The target is an N-acetyltransferase domain-containing protein, or one domain of it: MAISKATETDIPTIQNLAKKSWNSAYANILEQEQIDYMLGLMYSESTLQTHFENPNYQYYLIEEDEVFLGFIGFEFHKEPDTTKLHRIYFLKEAQGKGLGKKALEFVKTETRKSGDKRLTLTVNKNNNAKSFYESQGFKVYDEAIFDIGNGYIMDDYLMEFIVAK

The starting design is a 72-residue minibinder: QNDIHENFPEFFSGYFGEIVNKVKDSESLLEVIKRAQEKGAEMSKVMIFAYLYARGVISEDKAVRKIEEYIN

The predicted pose of the binder on its target:
């Protein structure tokens, strides 16, 4: 497995991986046109170019045997001393190979090298990924509660990994 | 492992007011969102339907039906 820093020339590769990931994740939930709308919002050329214009916003490609299997998106200094993990995607065929652990160790190392003291992410309260991140040394440090009206809320865990000791 | 990771709170932060303003006026959508939370559903997937409704991509009735299908 190789993890390599992406540049603007990799935008089509990131878009293709995102499309495959969304189609796998949402095929039974969203119509293709809705998937395409979300991909156009999140992964348009202009959106990704904006990220590459920010020196703190990092994309990395995950590769095995010359086949791209996923990508990572994270942002140094999103808050004081804090790196934010925005995206971590693997193709379905790449899952179950321990790549998620290796990708997280890479982001932890990059966080430390940047001078940041912690790595954060947000995960929905009922997402089974919470237990995965806990197994990787992340701890819940807060909850994000969004009042969406008439007493209804959306509830997410804010999780952190402290990189400096 | 593992799973596709989406940071929906960060993603929606620029659109949060628009989502709230559209959703607060739909009793049926608020009710189904609340039921989704009570059932322990993955809210990042539930809120994608609310977002699509708020942006005018899908109708209120469709958003409610898709959330109900997802949580039942």
């Amino acid at each position: 497995m190789a993890i390599s820093k992406a540049t603007e020339t990799d935008i089509p590769t990131i878009q293709n991986l995102a499309k495959k990931s969304w189609n796998s994740a949402y095929a039974n939930i969203l119509e293709q046109e809705q998937i395409d709308y979300m991909l156009g919002l999140m992964y348009s050329e202009s959106t990704l170019q904006t990220h590459f214009e920010n020196p703190n916003y990092q994309y990395y490609l995950i590769e095995e045997d010359e086949v791209f299997l996923g990508f990572i998106g994270f942002e140094f200094h999103k808050e004081p001393d804090t790196t934010k993990l925005h995206r971590i995607y693997f193709l379905k065929e790449a899952q179950g190979k321990g790549l998620g652990k290796k990708a997280l160790e890479f982001v932890k190392t990059e966080t430390r090298k940047s001078g940041d003291k912690r790595l954060t992410l947000t995960v929905n309260k009922n997402n089974n990924a919470k237990s995965f991140y806990e197994s990787q040394g992340f701890k819940v440090y807060d909850e994000a509660i969004f009042d969406i009206g008439n007493g209804y809320i959306m509830d997410d865990y804010l999780m952190e990994f402290i990189v400096a000791k | 492992q593992n799973d596709i990771h989406e940071n929906f709170p960060e993603f929606f932060s620029g659109y949060f007011g628009e989502i709230v303003n559209k959703v607060k006026d739909s009793e049926s959508l608020l009710e189904v969102i609340k039921r989704a939370q009570e059932k322990g559903a993955e809210m990042s997937k539930v809120m994608i339907f609310a977002y699509l409704y708020a942006r005018g991509v899908i109708s209120e009735d469709k958003a409610v039906r898709k959330i109900e299908e997802y949580i039942n």

A short binder strand pairs with target I88, the first two helices meet target F146, I148 and Y152, and the third lies against target residues from W22 to L41. All complexes here are computer models, so both structures and binding outcomes are predictions rather than measurements. Residues belong to the binder unless marked as the target's.

## Variant 1

Problem: Does M47F impair binding to the target?

Solution: No; predicted binding is left intact. In the third helix, phenylalanine keeps methionine's contact with target M154 and also reaches target I148, to no clear benefit. The start remains the working design, which changes only when a variant improves on it.

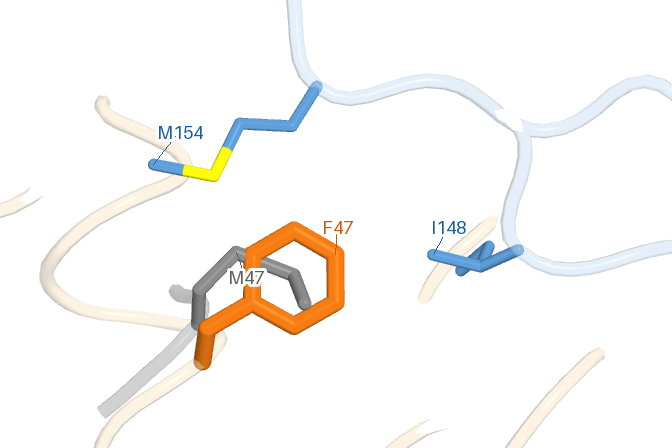
M47F near target I148 and M154, with the old side chain gray, the new one orange and target residues blue. Only one of the repeated predictions is pictured each time, with dashes for its possible hydrogen bonds; the description keeps to bonds found in a majority of the models.

## Variant 2

Problem: True or false: K34F costs the binder some binding.

Solution: False; modelled binding is retained. The second-helix lysine rests on target Y152, while phenylalanine only grazes it, suggesting that close packing here is dispensable.

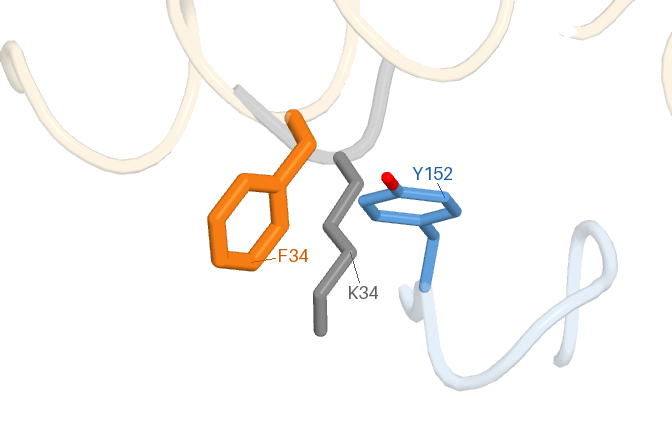
K34F beside target Y152.

## Variant 3

Problem: Is Q1N an improvement or a regression?

Solution: Neither; it is predicted to perform on par. The terminal glutamine only brushes target Q95 and G96, so little seems lost when the shorter asparagine finds no lasting partner.

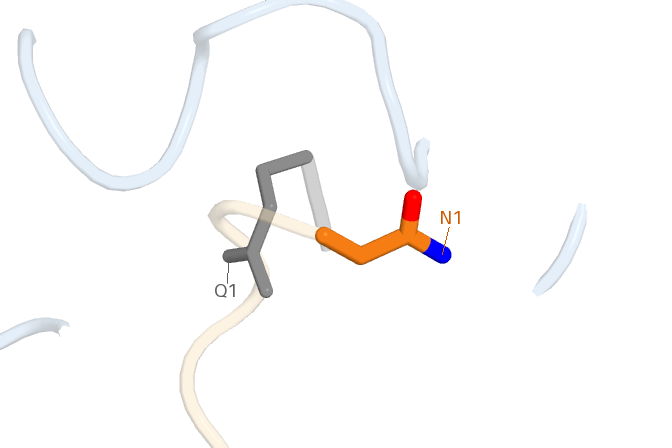
Q1N, with the old binder laid onto the new pose and no target residue near enough to draw.

## Variant 4

Problem: Is F16V going to bind the target worse?

Solution: No, about equally in the model. Valine gives up the first-helix ring's packing against target F146 and I148. The contacts do not explain why this is tolerated.

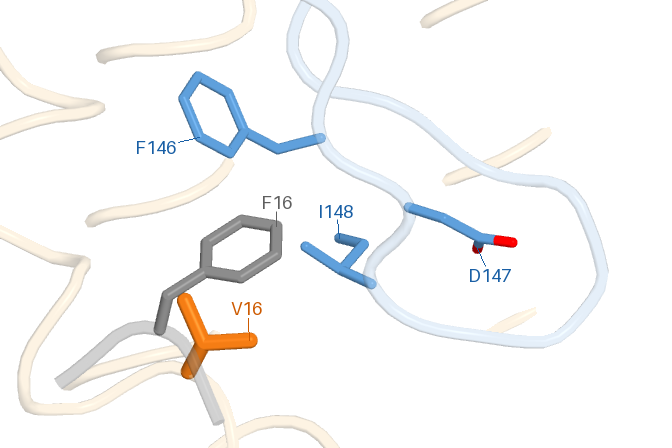
F16V with target F146, D147 and I148.

## Variant 5

Problem: Does M47L impair binding?

Solution: No; computed binding holds. Like phenylalanine, leucine touches target I148 as well as M154, so this position appears to accept several hydrophobic shapes.

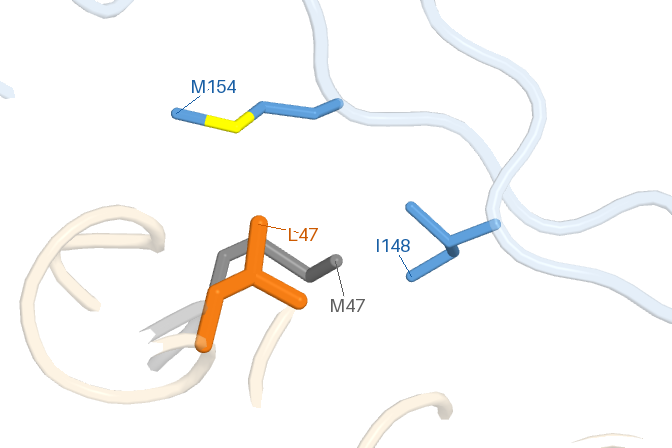
M47L with target I148 and M154.

## Variant 6

Problem: True or false: H5A+Q37K weakens binding.

Solution: False; predicted binding is retained. In the strand, alanine loses histidine's hydrogen bonds to target Y133 and the backbone of target I88. In the second helix, lysine preserves glutamine's bond to the backbone of target I153. Why the strand's losses cost so little is unclear.

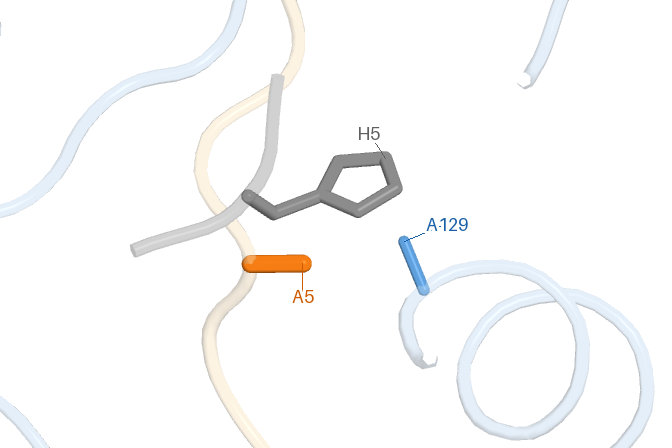
H5A near target A129, with the old binder laid onto the new pose.

## Variant 7

Problem: Is E42F+F49Y an improvement or a regression?

Solution: A predicted regression. Beforehand, loop residue E42 grazes target N127, and third-helix F49 sits against target I29 and L30. A hydroxyl may suit that greasy patch poorly, but the variant cannot be placed reliably, and neither substitution can be singled out.

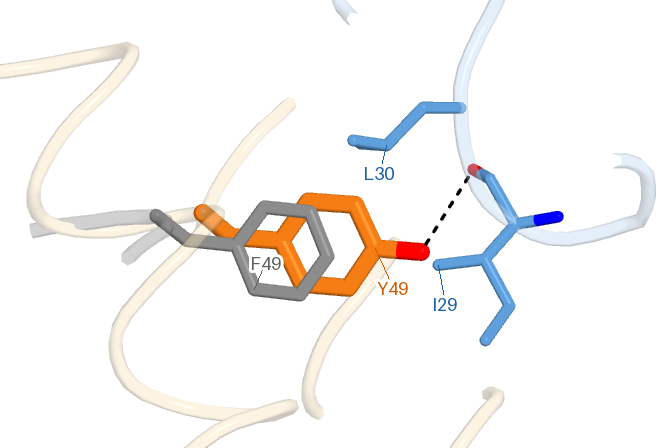
F49Y with target I29 and L30.

## Variant 8

Problem: Is H5V+K34W going to bind worse?

Solution: No, it is expected to bind about equally. Valine, like alanine, loses the hydrogen bonds to target I88 and Y133, while tryptophan takes over lysine's packing against target Y152.

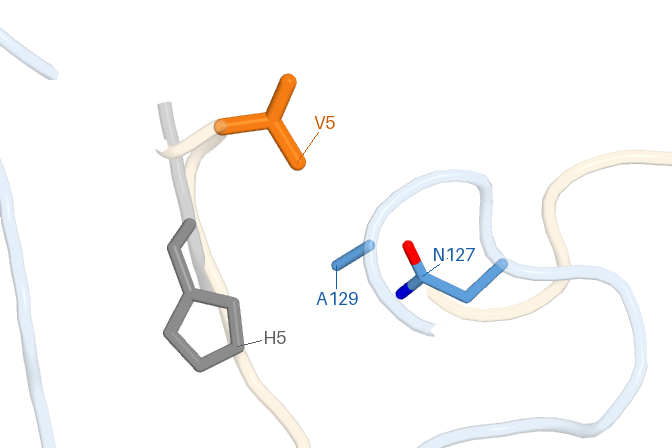
H5V near target N127 and A129, with the old binder laid onto the new pose.

## Variant 9

Problem: Does H5E impair binding?

Solution: No; predicted binding is about level, though the pose is uncertain. Whether glutamate replaces any of histidine's contacts with target I88 and Y133 cannot be said.

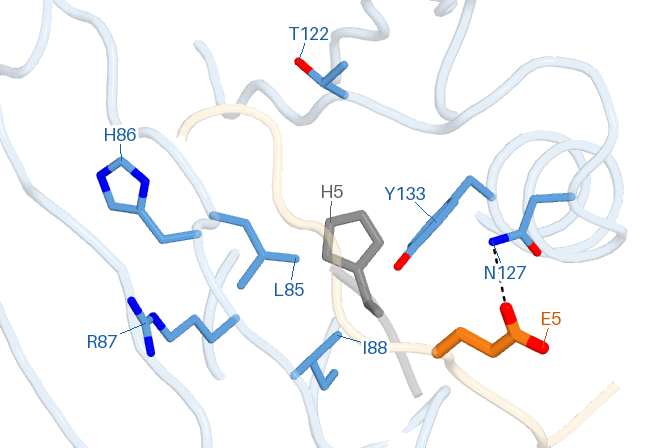
H5E amid target residues including H86, R87, I88 and Y133.

## Variant 10

Problem: True or false: D3L costs the binder some binding.

Solution: False; it gains greatly in predicted binding. Aspartate, just before the strand, only skims target I88. Leucine lies against target F90 and forms a backbone hydrogen bond with it, while I4 gains contact with target W22, and E6 with target M42 and R87. A nonpolar side chain probably helps extend the strand pairing, outweighing E10's lost salt bridge to target K84. D3L enters the working design.

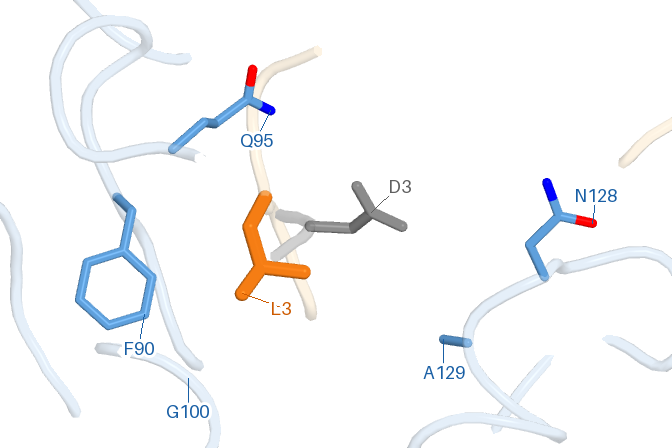
D3L with target residues including F90 and Q95.

## Variant 11

Problem: Is N2S+F12V an improvement or a regression?

Solution: A large regression in the model. N2 has no stable partner, and serine merely brushes target Q95. In the first helix, valine loses phenylalanine's light touch on target M38. Elsewhere, N7's hydrogen bond to target H86 disappears. The strand region may shift, but this pair cannot show which substitution is responsible.

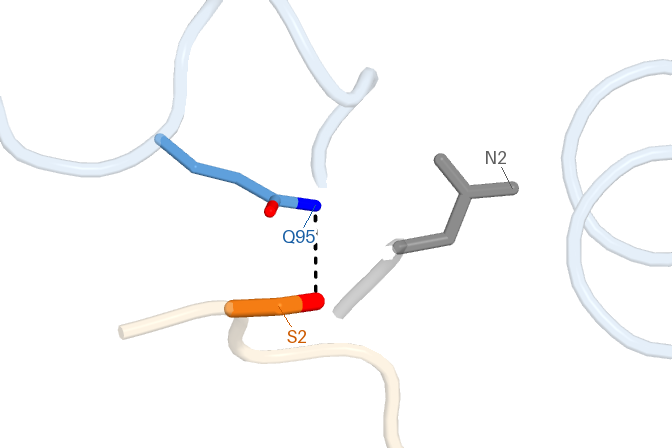
N2S near target Q95, with the old binder laid onto the new pose.

## Variant 12

Problem: Is F16R+K45I going to bind worse?

Solution: No, far better by prediction. Arginine keeps phenylalanine's packing against target F146, though not D147. In the third helix, isoleucine keeps lysine's contact with target Y26, though not I29. H5 and P9 gain contacts with target R87 and T122, respectively, so the binder may seat better overall. The credit cannot be divided, and both substitutions join the working design.

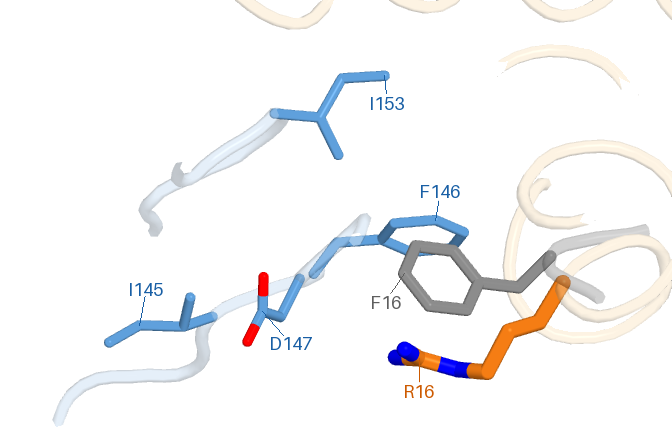
F16R with target I145, F146, D147 and I153.

## Variant 13

Problem: Does E6F impair binding?

Solution: Yes, predicted binding is severely impaired. The strand's glutamate forms a salt bridge with target R87 and hydrogen bonds with target Y43 and Y89. Phenylalanine still touches target M42 and R87 but makes none of those polar bonds, which likely explains the loss.

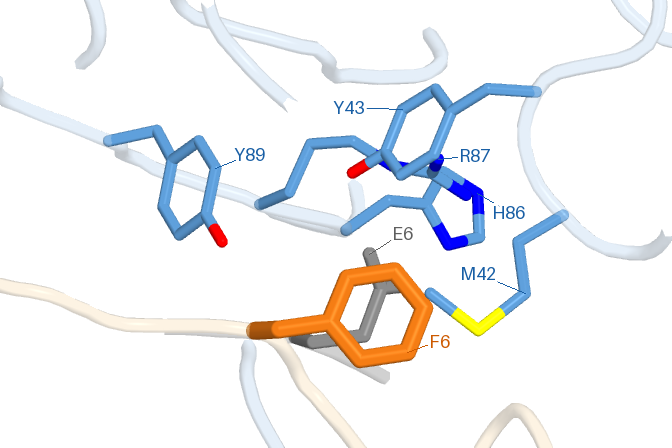
E6F with target M42, Y43, H86, R87 and Y89.

## Variant 14

Problem: True or false: I4F+E42N weakens binding.

Solution: True, modelled binding falls. In the strand, phenylalanine meets the same residues as isoleucine, including target W22, Y26 and Y89. In the loop, asparagine loses glutamate's hydrogen bond to target N127 and only grazes target N124. Either the bulkier ring or the shorter, uncharged amide could be responsible.

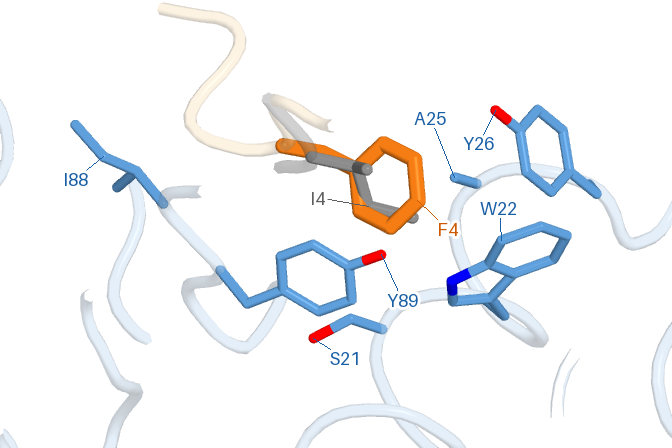
I4F with target residues including W22, Y26 and Y89.

## Variant 15

Problem: Is F11I an improvement or a regression?

Solution: Neither; computed binding is on par. This first-helix position keeps target M42 but lets go of target M38 and L41. F12 and Y15 pick up those two residues, which may compensate.

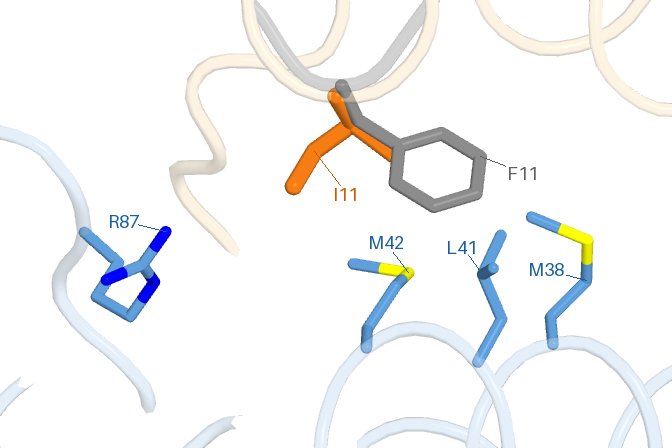
F11I with target M38, L41, M42 and R87.

## Variant 16

Problem: Is Y51L going to bind worse?

Solution: No, it is predicted to bind better. The third-helix tyrosine spans target Y37, M38 and L41, whereas leucine touches only M38. Meanwhile M47 gains target I148, R55 gains target Y37, and a few other contacts lapse. The smaller side chain may let the helices settle more favorably. Y51L joins the working design.

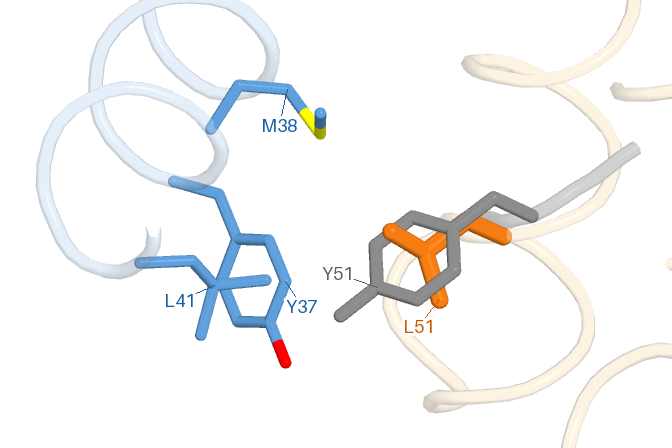
Y51L with target Y37, M38 and L41.

## Variant 17

Problem: Does P9F+S13G impair binding?

Solution: No; predicted binding is left intact. In the first helix, proline touches target M154, and phenylalanine adds target A144, I145, F146 and D156. Glycine, like serine, only skims target F146. L30 and I33 lose contact with target Y152, perhaps offsetting the gain, and the pair is not kept.

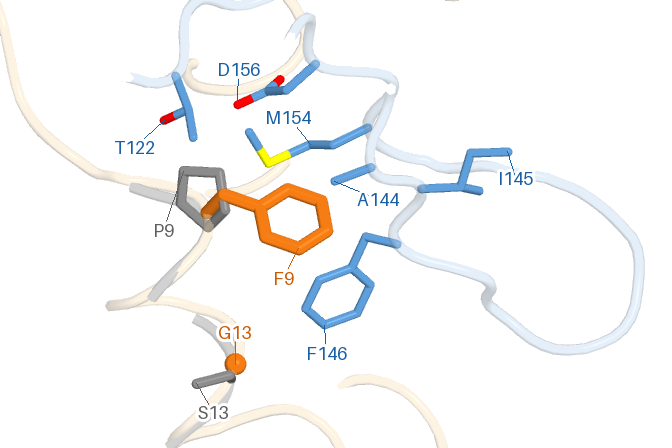
P9F+S13G with target residues including F146, M154 and D156.

## Variant 18

Problem: True or false: F12V alone costs the binder some binding.

Solution: True, predicted binding drops sharply. In the working design, F12 now rests on target F146 and M154, while valine holds no lasting contact. L3 also loses its backbone bond to target F90, suggesting that the ring steadies the whole N-terminal segment. This fits the earlier loss with N2S+F12V.

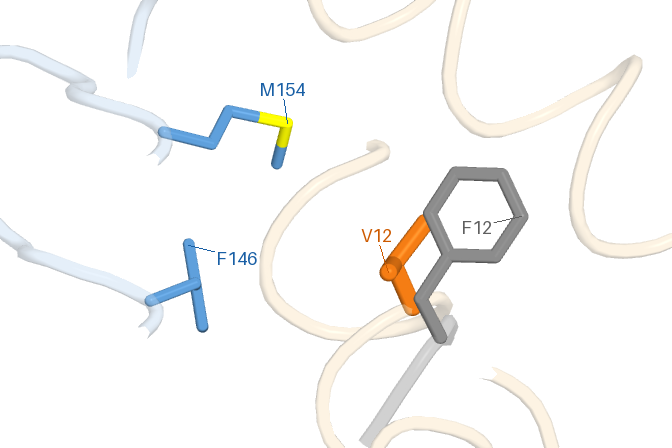
F12V with target F146 and M154.

## Variant 19

Problem: Is N7D an improvement or a regression?

Solution: Neither; the prediction is on par. Just after the strand, aspartate keeps asparagine's hydrogen bonds to target H86 and adds a salt bridge with target K84. The cost of stripping water from the charges may cancel the benefit, and N7 stays.

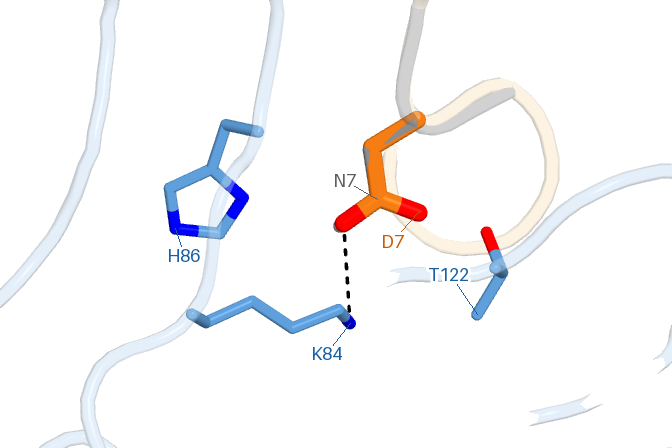
N7D with target K84, H86 and T122.

## What the target wants

The best design carries D3L+F16R+K45I+Y51L and is predicted to bind far better than the start, with a confidently modelled interface: QNLIHENFPEFFSGYRGEIVNKVKDSESLLEVIKRAQEKGAEMSIVMIFALLYARGVISEDKAVRKIEEYIN

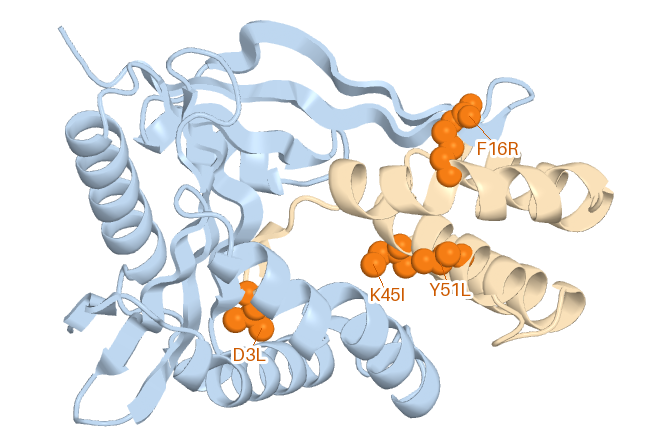
The final complex, with the target pale blue, the binder pale orange and side chains that differ from the start as orange spheres.

The predictions favor an N-terminal segment whose backbone pairs with target H86, I88 and F90. Its clearest preferences are leucine at position 3, against target F90, and glutamate at 6, bonded to target R87, Y43 and Y89. In the adjoining helix, phenylalanine at 12 covers target F146 and M154.

They also favor leucine over tyrosine at 51, against target M38, and arginine at 16 together with isoleucine at 45. Nonpolar I48, F49 and L52 cover the target's surface around L30 and M38, though none is tested alone. Position 47 accepts several hydrophobic side chains, and 1, 5, 7, 11 and 34 tolerate the substitutions tried.

The models argue against replacing the charge at 6 with a ring or shrinking 12 to valine, and against the pairs E42F+F49Y and I4F+E42N. Extra contacts alone, as at 7, 9 and 47, do not ensure better predicted binding.